The target was the Gnk2-homologous domain of putative cysteine-rich repeat secretory protein 21 from Arabidopsis thaliana: YLHHKCVNDQGTYNSGTPYEKNLNSLIRTISTLNLNFGFVHSSNGDAPNSVFIKLQCRGDSYFSKCRSCLATANSEIRRRCPKNKEKIIWYDNCVLEISSIDT

The starting binder was a nanobody of 121 residues: EVKLVESGGGLVQPGGSLRLSCAASGRGYSVDNMGWYRQTPGKQRDLVAGISSYRDIRYGDSVKGRFTISRDNTKNTVYLQMNSLKPEDTAVYYCAAEMFNLERGRFPEYWGQGTQVTVSS

Structure prediction before any mutation:
Amino acid sequence: YLHHKCVNDQGTYNSGTPYEKNLNSLIRTISTLNLNFGFVHSSNGDAPNSVFIKLQCRGDSYFSKCRSCLATANSEIRRRCPKNKEKIIWYDNCVLEISSIDT
Amino acid sequence: EVKLVESGGGLVQPGGSLRLSCAASGRGYSVDNMGWYRQTPGKQRDLVAGISSYRDIRYGDSVKGRFTISRDNTKNTVYLQMNSLKPEDTAVYYCAAEMFNLERGRFPEYWGQGTQVTVSS
Repeated sequence: YLHHKCVNDQGTYNSGTPYEKNLNSLIRTISTLNLNFGFVHSSNGDAPNSVFIKLQCRGDSYFSKCRSCLATANSEIRRRCPKNKEKIIWYDNCVLEISSIDT
Repeated sequence: EVKLVESGGGLVQPGGSLRLSCAASGRGYSVDNMGWYRQTPGKQRDLVAGISSYRDIRYGDSVKGRFTISRDNTKNTVYLQMNSLKPEDTAVYYCAAEMFNLERGRFPEYWGQGTQVTVSS
């Protein structure tokens, strides 16, 4: 763990909402990937409930190392920033970004 | 299904250059990530370079600064410019592609047949 940001600019969401459901579904699907190149840029849902995820793994962190970092990053960012639509967490071997808009 | 067609491999002298191309074709052929792996006999495939449809780029440590990956999204084609080639770059180079399309409930990956690159004096 290096750092995280809970960003309020895009607003918040509550448990059980379409935004949360779209985020959970996207994370589940991404978690099954081989991550051959160690990055993901993908989305789920329609506006105004669109969720975008960017994952970037560092160095030679691909496949299992990248997938493990995603799992850790998702768990921690959801605990640290439970309601923010936009949130970012940094680790030595990956960065996970969650947002309601595509950057 | 997506089909990957590689070209541009061959024999080159140390210090020389080659340009590889890989075109993705087929029905539903919008791919998210494309790139290159390479393999020498008896070893695992190693990452050479990858590029997303948003032009996020990654290089393997051994090629950084010598190889450049680029992409034409309108043609679903990726290019690998290989400069300052060394005997250690001798390998079969495989094109790979990944799709992150949740609408189909699948995240398939595709691999080319490989193209031989030989760097020898």

The site on the target spanned a helix carrying T29 and T32, a loop from L33 to G38, and a strand carrying F39 and H41, with Y62, F63 and D102 on other loops. The nanobody met it with all three complementarity-determining regions (CDRs) and the framework residues Y37 and L47. Numbering is sequential along each chain and follows no antibody scheme. Each variant was made from, and compared with, the best design so far, here called the incumbent. All structures and changes in binding were predicted, and none was measured.

The first mutation was N33→Q in CDR1, where the asparagine lay against target F37 and F39 and hydrogen-bonded to the backbone of F39. It was predicted to destabilize the complex. No reliable binding geometry emerged for the variant, so the reason is uncertain, but an extra methylene could have carried the amide beyond its backbone partner. N33 was retained.

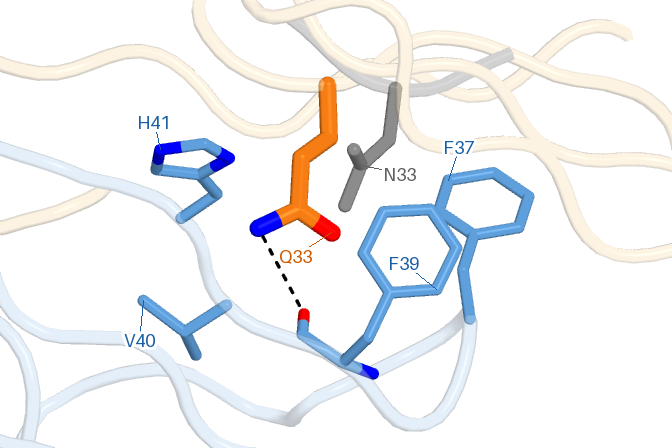
The N33→Q mutation beside target F37, F39, V40 and H41, with the old side chain in gray, the new one in orange and target residues in blue. In every panel, a dashed line is a polar contact in that particular model; only those that persist from model to model count as bonds in the text.

In CDR3, F107→M replaced a ring that rested on target T29, I30 and L33. Predicted binding was essentially unchanged, and the incumbent stood. The methionine made no persistent contact with the target, so the contacts did not explain this tolerance, although a long hydrophobic side chain may have preserved the shape of the loop.

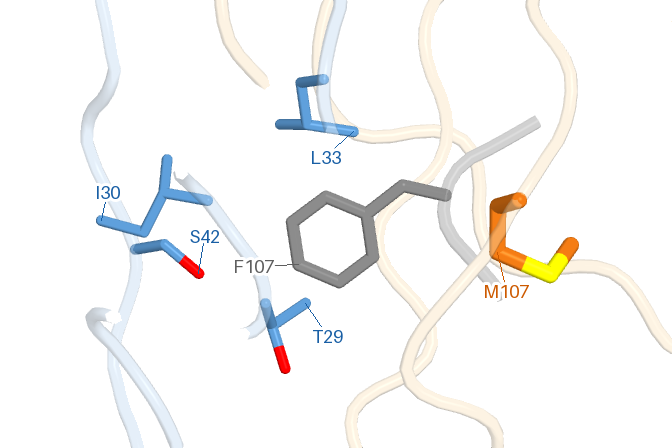
The F107→M mutation with target T29, I30, L33 and S42.

The CDR2 mutation R55→G removed an arginine that had no lasting contact with the target. It was predicted to be harmless, but offered no gain and was not kept. Glycine did not engage the target either, suggesting that neither the charge nor the length of this side chain mattered much to the interface.

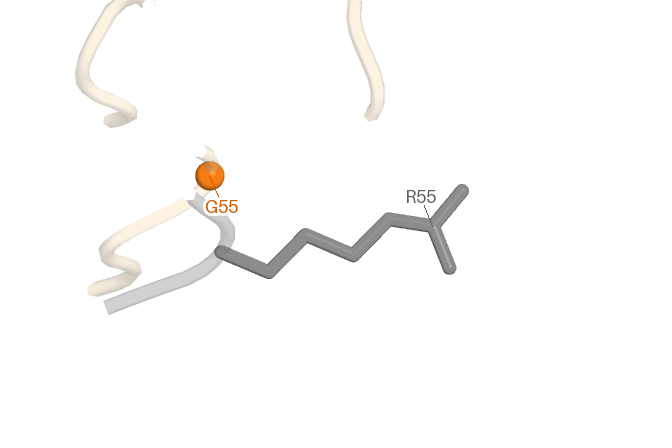
The R55→G mutation, with no target residue near enough to be drawn.

At the base of CDR3, A96→W put the largest side chain in place of an alanine that only grazed target F37. Predicted binding was greatly reduced, and the mutation was discarded. The variant could not be placed on the target with confidence. Most likely there was no room for an indole so close to target F37, which binder N33, Y37 and L47 already surrounded.

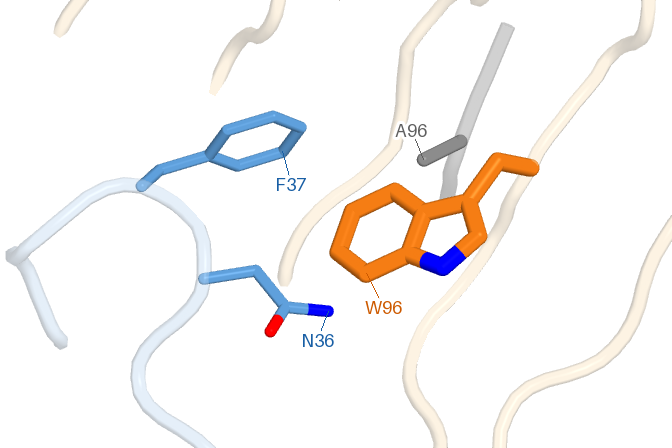
The A96→W mutation with target N36 and F37.

Further along CDR3, G105→Q added a side chain where the glycine had made no sustained contact. This was predicted to stabilize the complex, and the variant became the incumbent. The glutamine formed a hydrogen bond to target R28. A long, neutral polar side chain can accept such a bond from arginine, and this added reach was a plausible source of the gain.

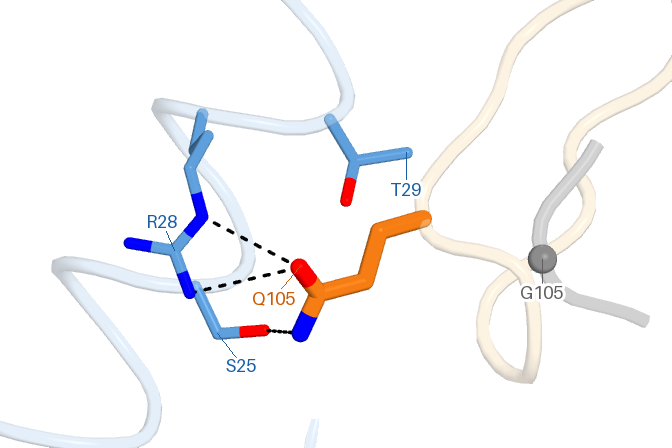
The G105→Q mutation with target S25, R28 and T29.

The next variant carried E109→S, shortening a CDR3 glutamate that hydrogen-bonded to target N34 and N36. The mutation was expected to hurt binding and was not adopted. Serine bonded to the same asparagines, while binder D56 gained contact with target H41 and binder F107 with target T32. With no partner lost, the contacts gave no clear reason for the decline.

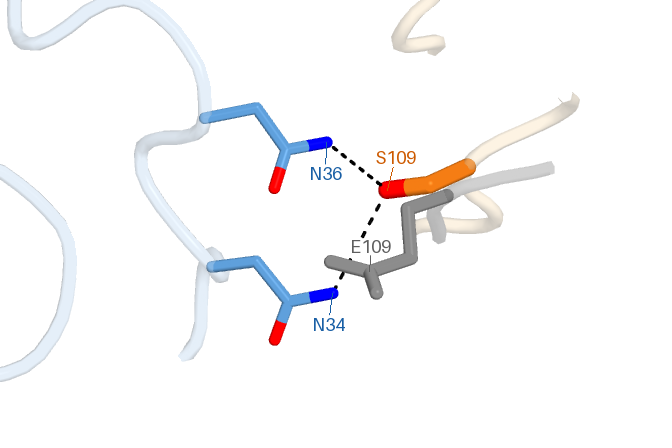
The E109→S mutation with target N34 and N36.

At the neighbouring position, P108→Y replaced a proline that had no steady partner on the target. Predicted binding was improved, and the mutation joined G105→Q in the incumbent. The tyrosine had no steady partner either, but contacts shifted elsewhere. Binder D56 settled against target H41, and binder R106 against target T32. Binder E98 gained a hydrogen bond to the backbone of target L35, while losing one to the N36 side chain and its contact with F37. The benefit was therefore probably indirect, perhaps because CDR3 could sit differently without the constraint of the proline ring.

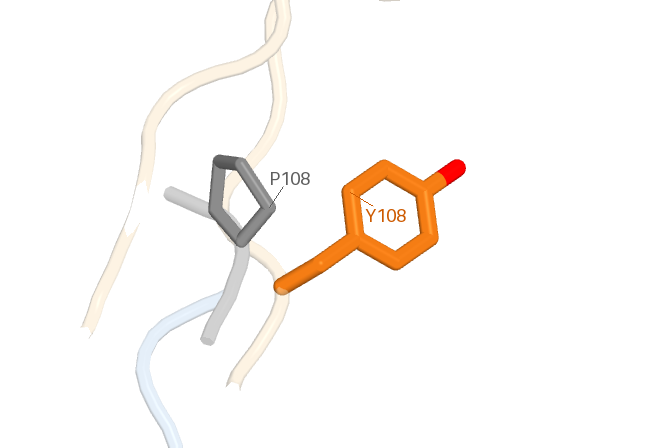
The P108→Y mutation, with no target residue close enough to be shown.

E109→S was then made in this new incumbent, in which the glutamate still hydrogen-bonded to target N34 and N36. Here it was predicted to be helpful, and it was carried forward. Serine again kept the bonds to the asparagines, so local contacts did not account for the reversal. The two backgrounds differed only at binder position 108, which suggests that the short side chain suited the loop only once tyrosine had replaced the adjacent proline.

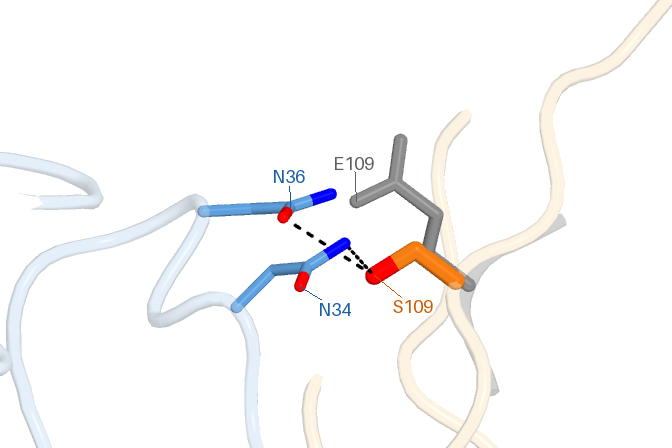
The E109→S mutation beside target N34 and N36.

The mutation F107→Q introduced a polar side chain where the phenylalanine now lay against target T29 and L33, its backbone hydrogen-bonded to target T32. It was predicted to destabilize the complex strongly and was rejected. Glutamine still touched L33 and bonded to the backbone of target N34, but lost T29 and T32. Binder F100 and R106 also lost their contacts with that helix, while binder E98 left target L33 and regained its earlier contacts with N36 and F37. The ring seemed to help hold a whole stretch of CDR3 against the helix.

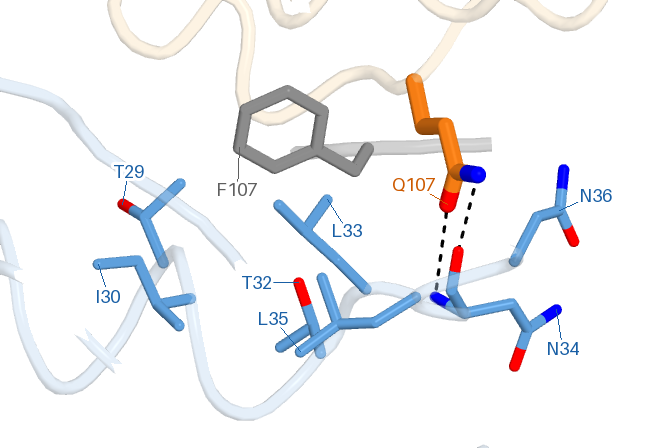
The F107→Q mutation with target T29, I30, T32 and L33 to N36.

In CDR1, G35→I placed a branched side chain at a glycine that made only marginal contact with target F37. Predicted binding fell sharply, and the glycine stayed. The model gave no dependable arrangement of the complex. As with A96→W, crowding was a likely cause: a light contact with target F37 need not have meant that there was a cavity to fill.

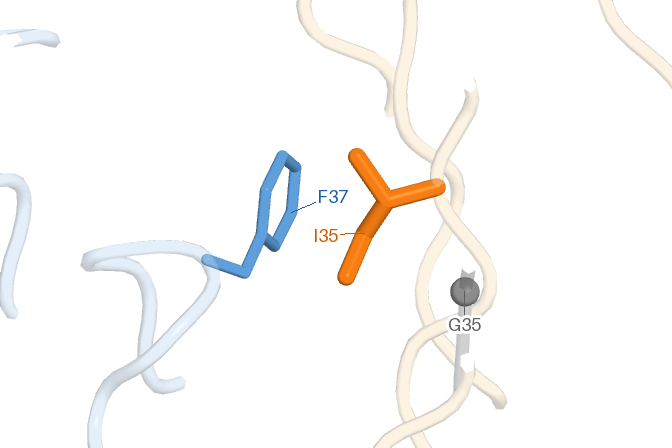
The G35→I mutation with target F37.

The CDR2 mutation Y54→D exchanged a tyrosine that leaned on target H41 and D102 and hydrogen-bonded to target S43. It was predicted to be very harmful and was not kept. The aspartate touched H41 and formed a hydrogen bond with it, but lost the bond to S43 and brought a negative charge close to D102. Repulsion between the carboxylates, together with the loss of the ring, probably outweighed the new bond.

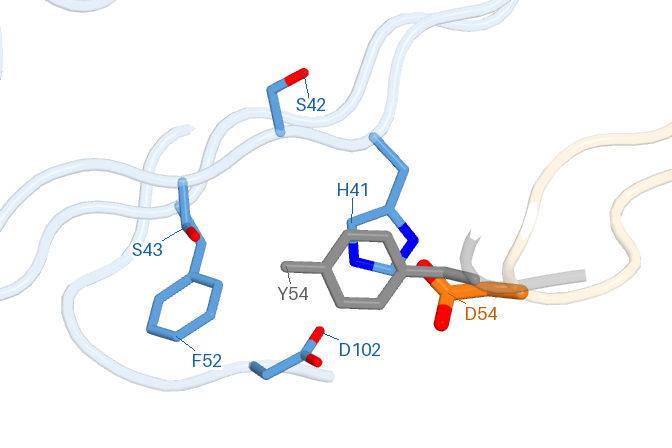
The Y54→D mutation with target H41, S42, S43, F52 and D102.

Also in CDR2, R58→T shortened a binder arginine that lay along target F39 and Y62 and hydrogen-bonded to the target backbone at F37, C57 and R58. Predicted binding was about the same, so the incumbent remained. Threonine kept only the contact with F39. The arginine's hydrogen bonds may have contributed little overall, since ordering and desolvating a long, charged side chain can cost as much as its bonds return.

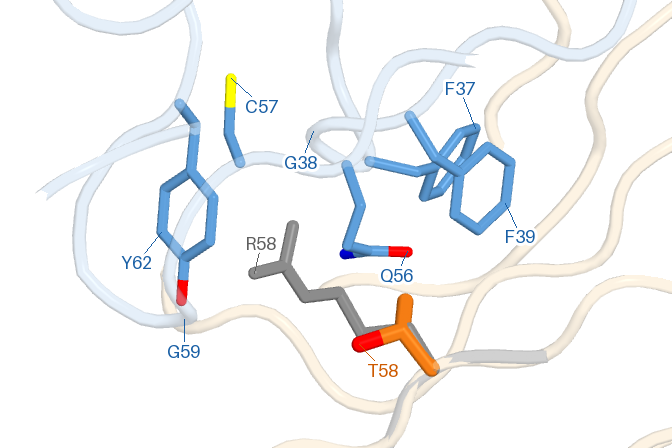
The binder's R58→T mutation with target F37, G38, F39, Q56, C57, G59 and Y62.

With Y54→H, a smaller ring replaced the tyrosine that contacted target H41, S43 and D102. The change was expected neither to help nor to hurt, and tyrosine was retained. Histidine lay against H41 and bonded to its backbone, without contacting S43 or D102. Set beside the aspartate variant, this suggested that the bond to S43 was replaceable, and that a ring, the absence of negative charge, or both mattered more.

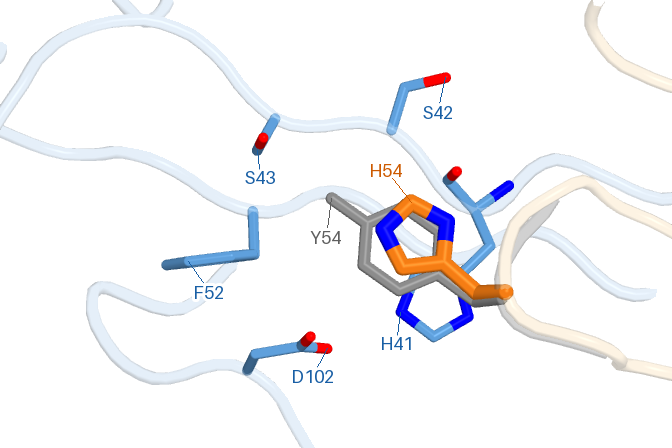
The Y54→H mutation with target H41, S42, S43, F52 and D102.

I57→V trimmed one carbon from a CDR2 isoleucine that only brushed target F39. It left predicted binding effectively unchanged and was not taken up. Valine made the same glancing contact, as would be expected of a position at the edge of the interface.

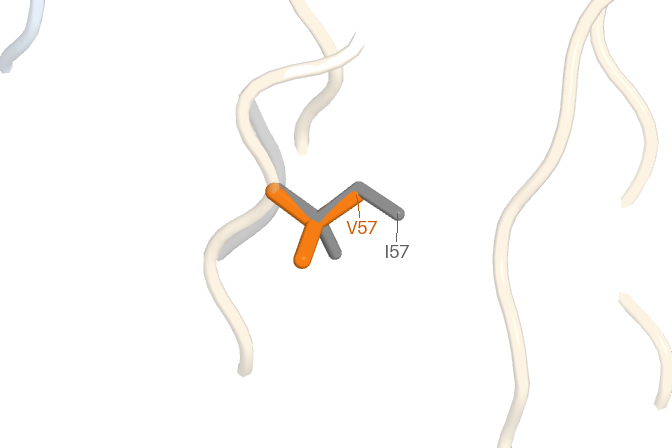
The I57→V mutation, with no target residue near enough to be drawn.

In CDR3, F107→V substituted a small, branched hydrophobic residue for the phenylalanine that touched target T29 and L33 and bonded through its backbone to T32. A large loss of binding was predicted, and the incumbent was kept. Valine reached only L33, while binder E98 lost contact with target L33 and binder R106 with target T32. Hydrophobicity without length thus seemed insufficient, as length with a polar tip had been in glutamine. Methionine was both long and hydrophobic, although it had been tolerated in an earlier version of the loop.

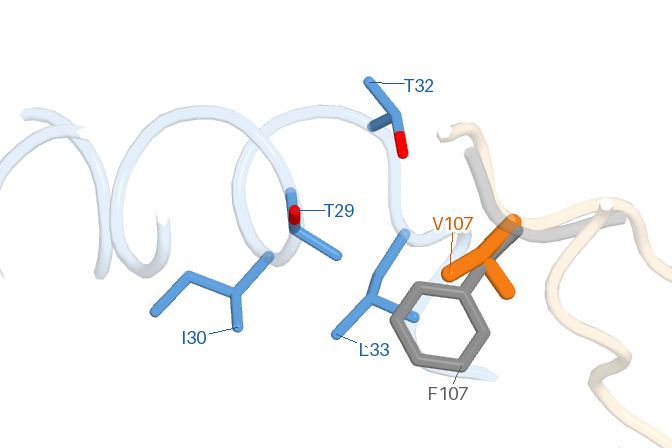
The F107→V mutation with target T29, I30, T32 and L33.

The mutation S52→A removed the hydroxyl from a CDR2 serine that sat against target F39. Predicted binding was reduced, and serine was retained. Alanine still touched F39, and binder S109 gained a packing contact with target N34, so the contacts left the loss unexplained. The hydroxyl may have supported the conformation of CDR2 itself.

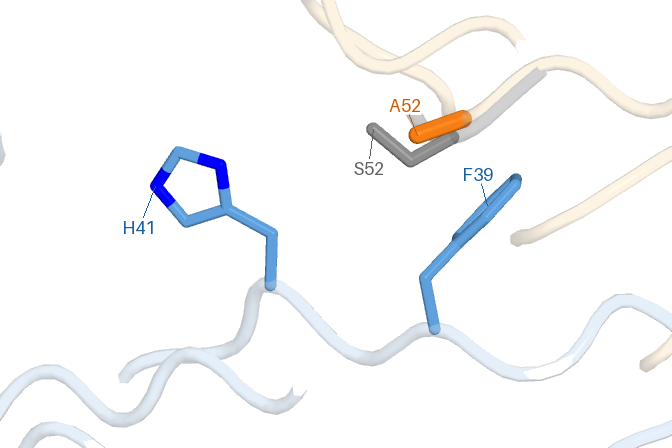
The S52→A mutation with target F39 and H41.

I57→T put a polar, branched residue in place of the isoleucine that lightly touched target F39. It was predicted to be harmless, without benefit, and was not adopted. Threonine touched F39 just as lightly, which, together with the valine result, suggested that modest changes in size or polarity mattered little here.

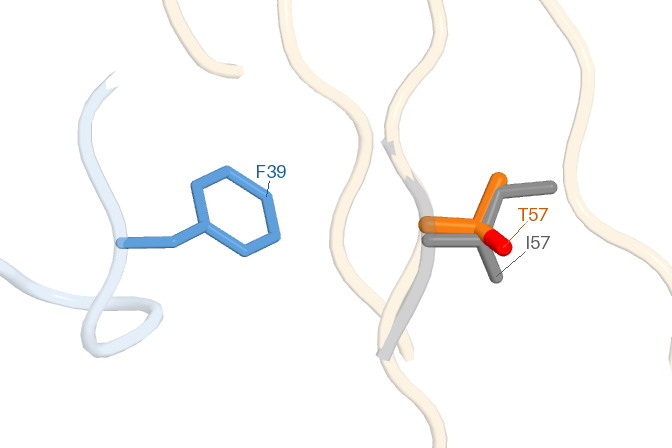
The I57→T mutation with target F39.

The best design overall combined G105→Q, P108→Y and E109→S, all in CDR3. Its predicted binding was greatly improved over that of the starting nanobody, and its interface was modelled with confidence.

Its sequence was: EVKLVESGGGLVQPGGSLRLSCAASGRGYSVDNMGWYRQTPGKQRDLVAGISSYRDIRYGDSVKGRFTISRDNTKNTVYLQMNSLKPEDTAVYYCAAEMFNLERQRFYSYWGQGTQVTVSS

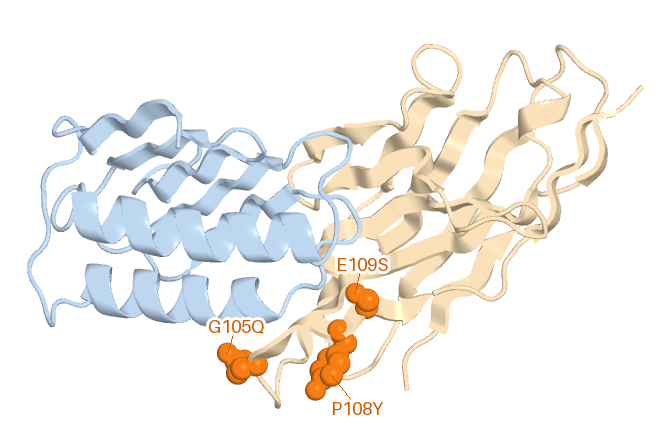
The whole final complex, with the target in pale blue, the binder in pale orange and the side chains that differ from the start as orange spheres.

Taken together, the predictions favored a binder that fitted closely around target F37 and F39, using N33, Y37, L47 and S52. Asparagine was preferred to glutamine at binder position 33 and serine to alanine at 52, while G35 and A96 were best left small. Against the target helix and L33, binder position 107 called for a long hydrophobic side chain, with phenylalanine the best supported. Beside target H41 and D102, binder position 54 accepted the rings of tyrosine and histidine. The target loop from N34 to N36 was served by hydrogen bonds from binder Y37, E98 and S109, although Y37 and E98, like L47, were never varied.

The predictions also favored glutamine at binder position 105, though its bond to target R28 was not among the final contacts, and tyrosine at 108, with serine at 109 preferred only alongside that tyrosine. Binder positions 55, 57 and 58 tolerated the substitutions tried. The changes to avoid, on this computed evidence, were added bulk beside target F37, a negative charge near target D102, and a short or polar side chain at binder position 107.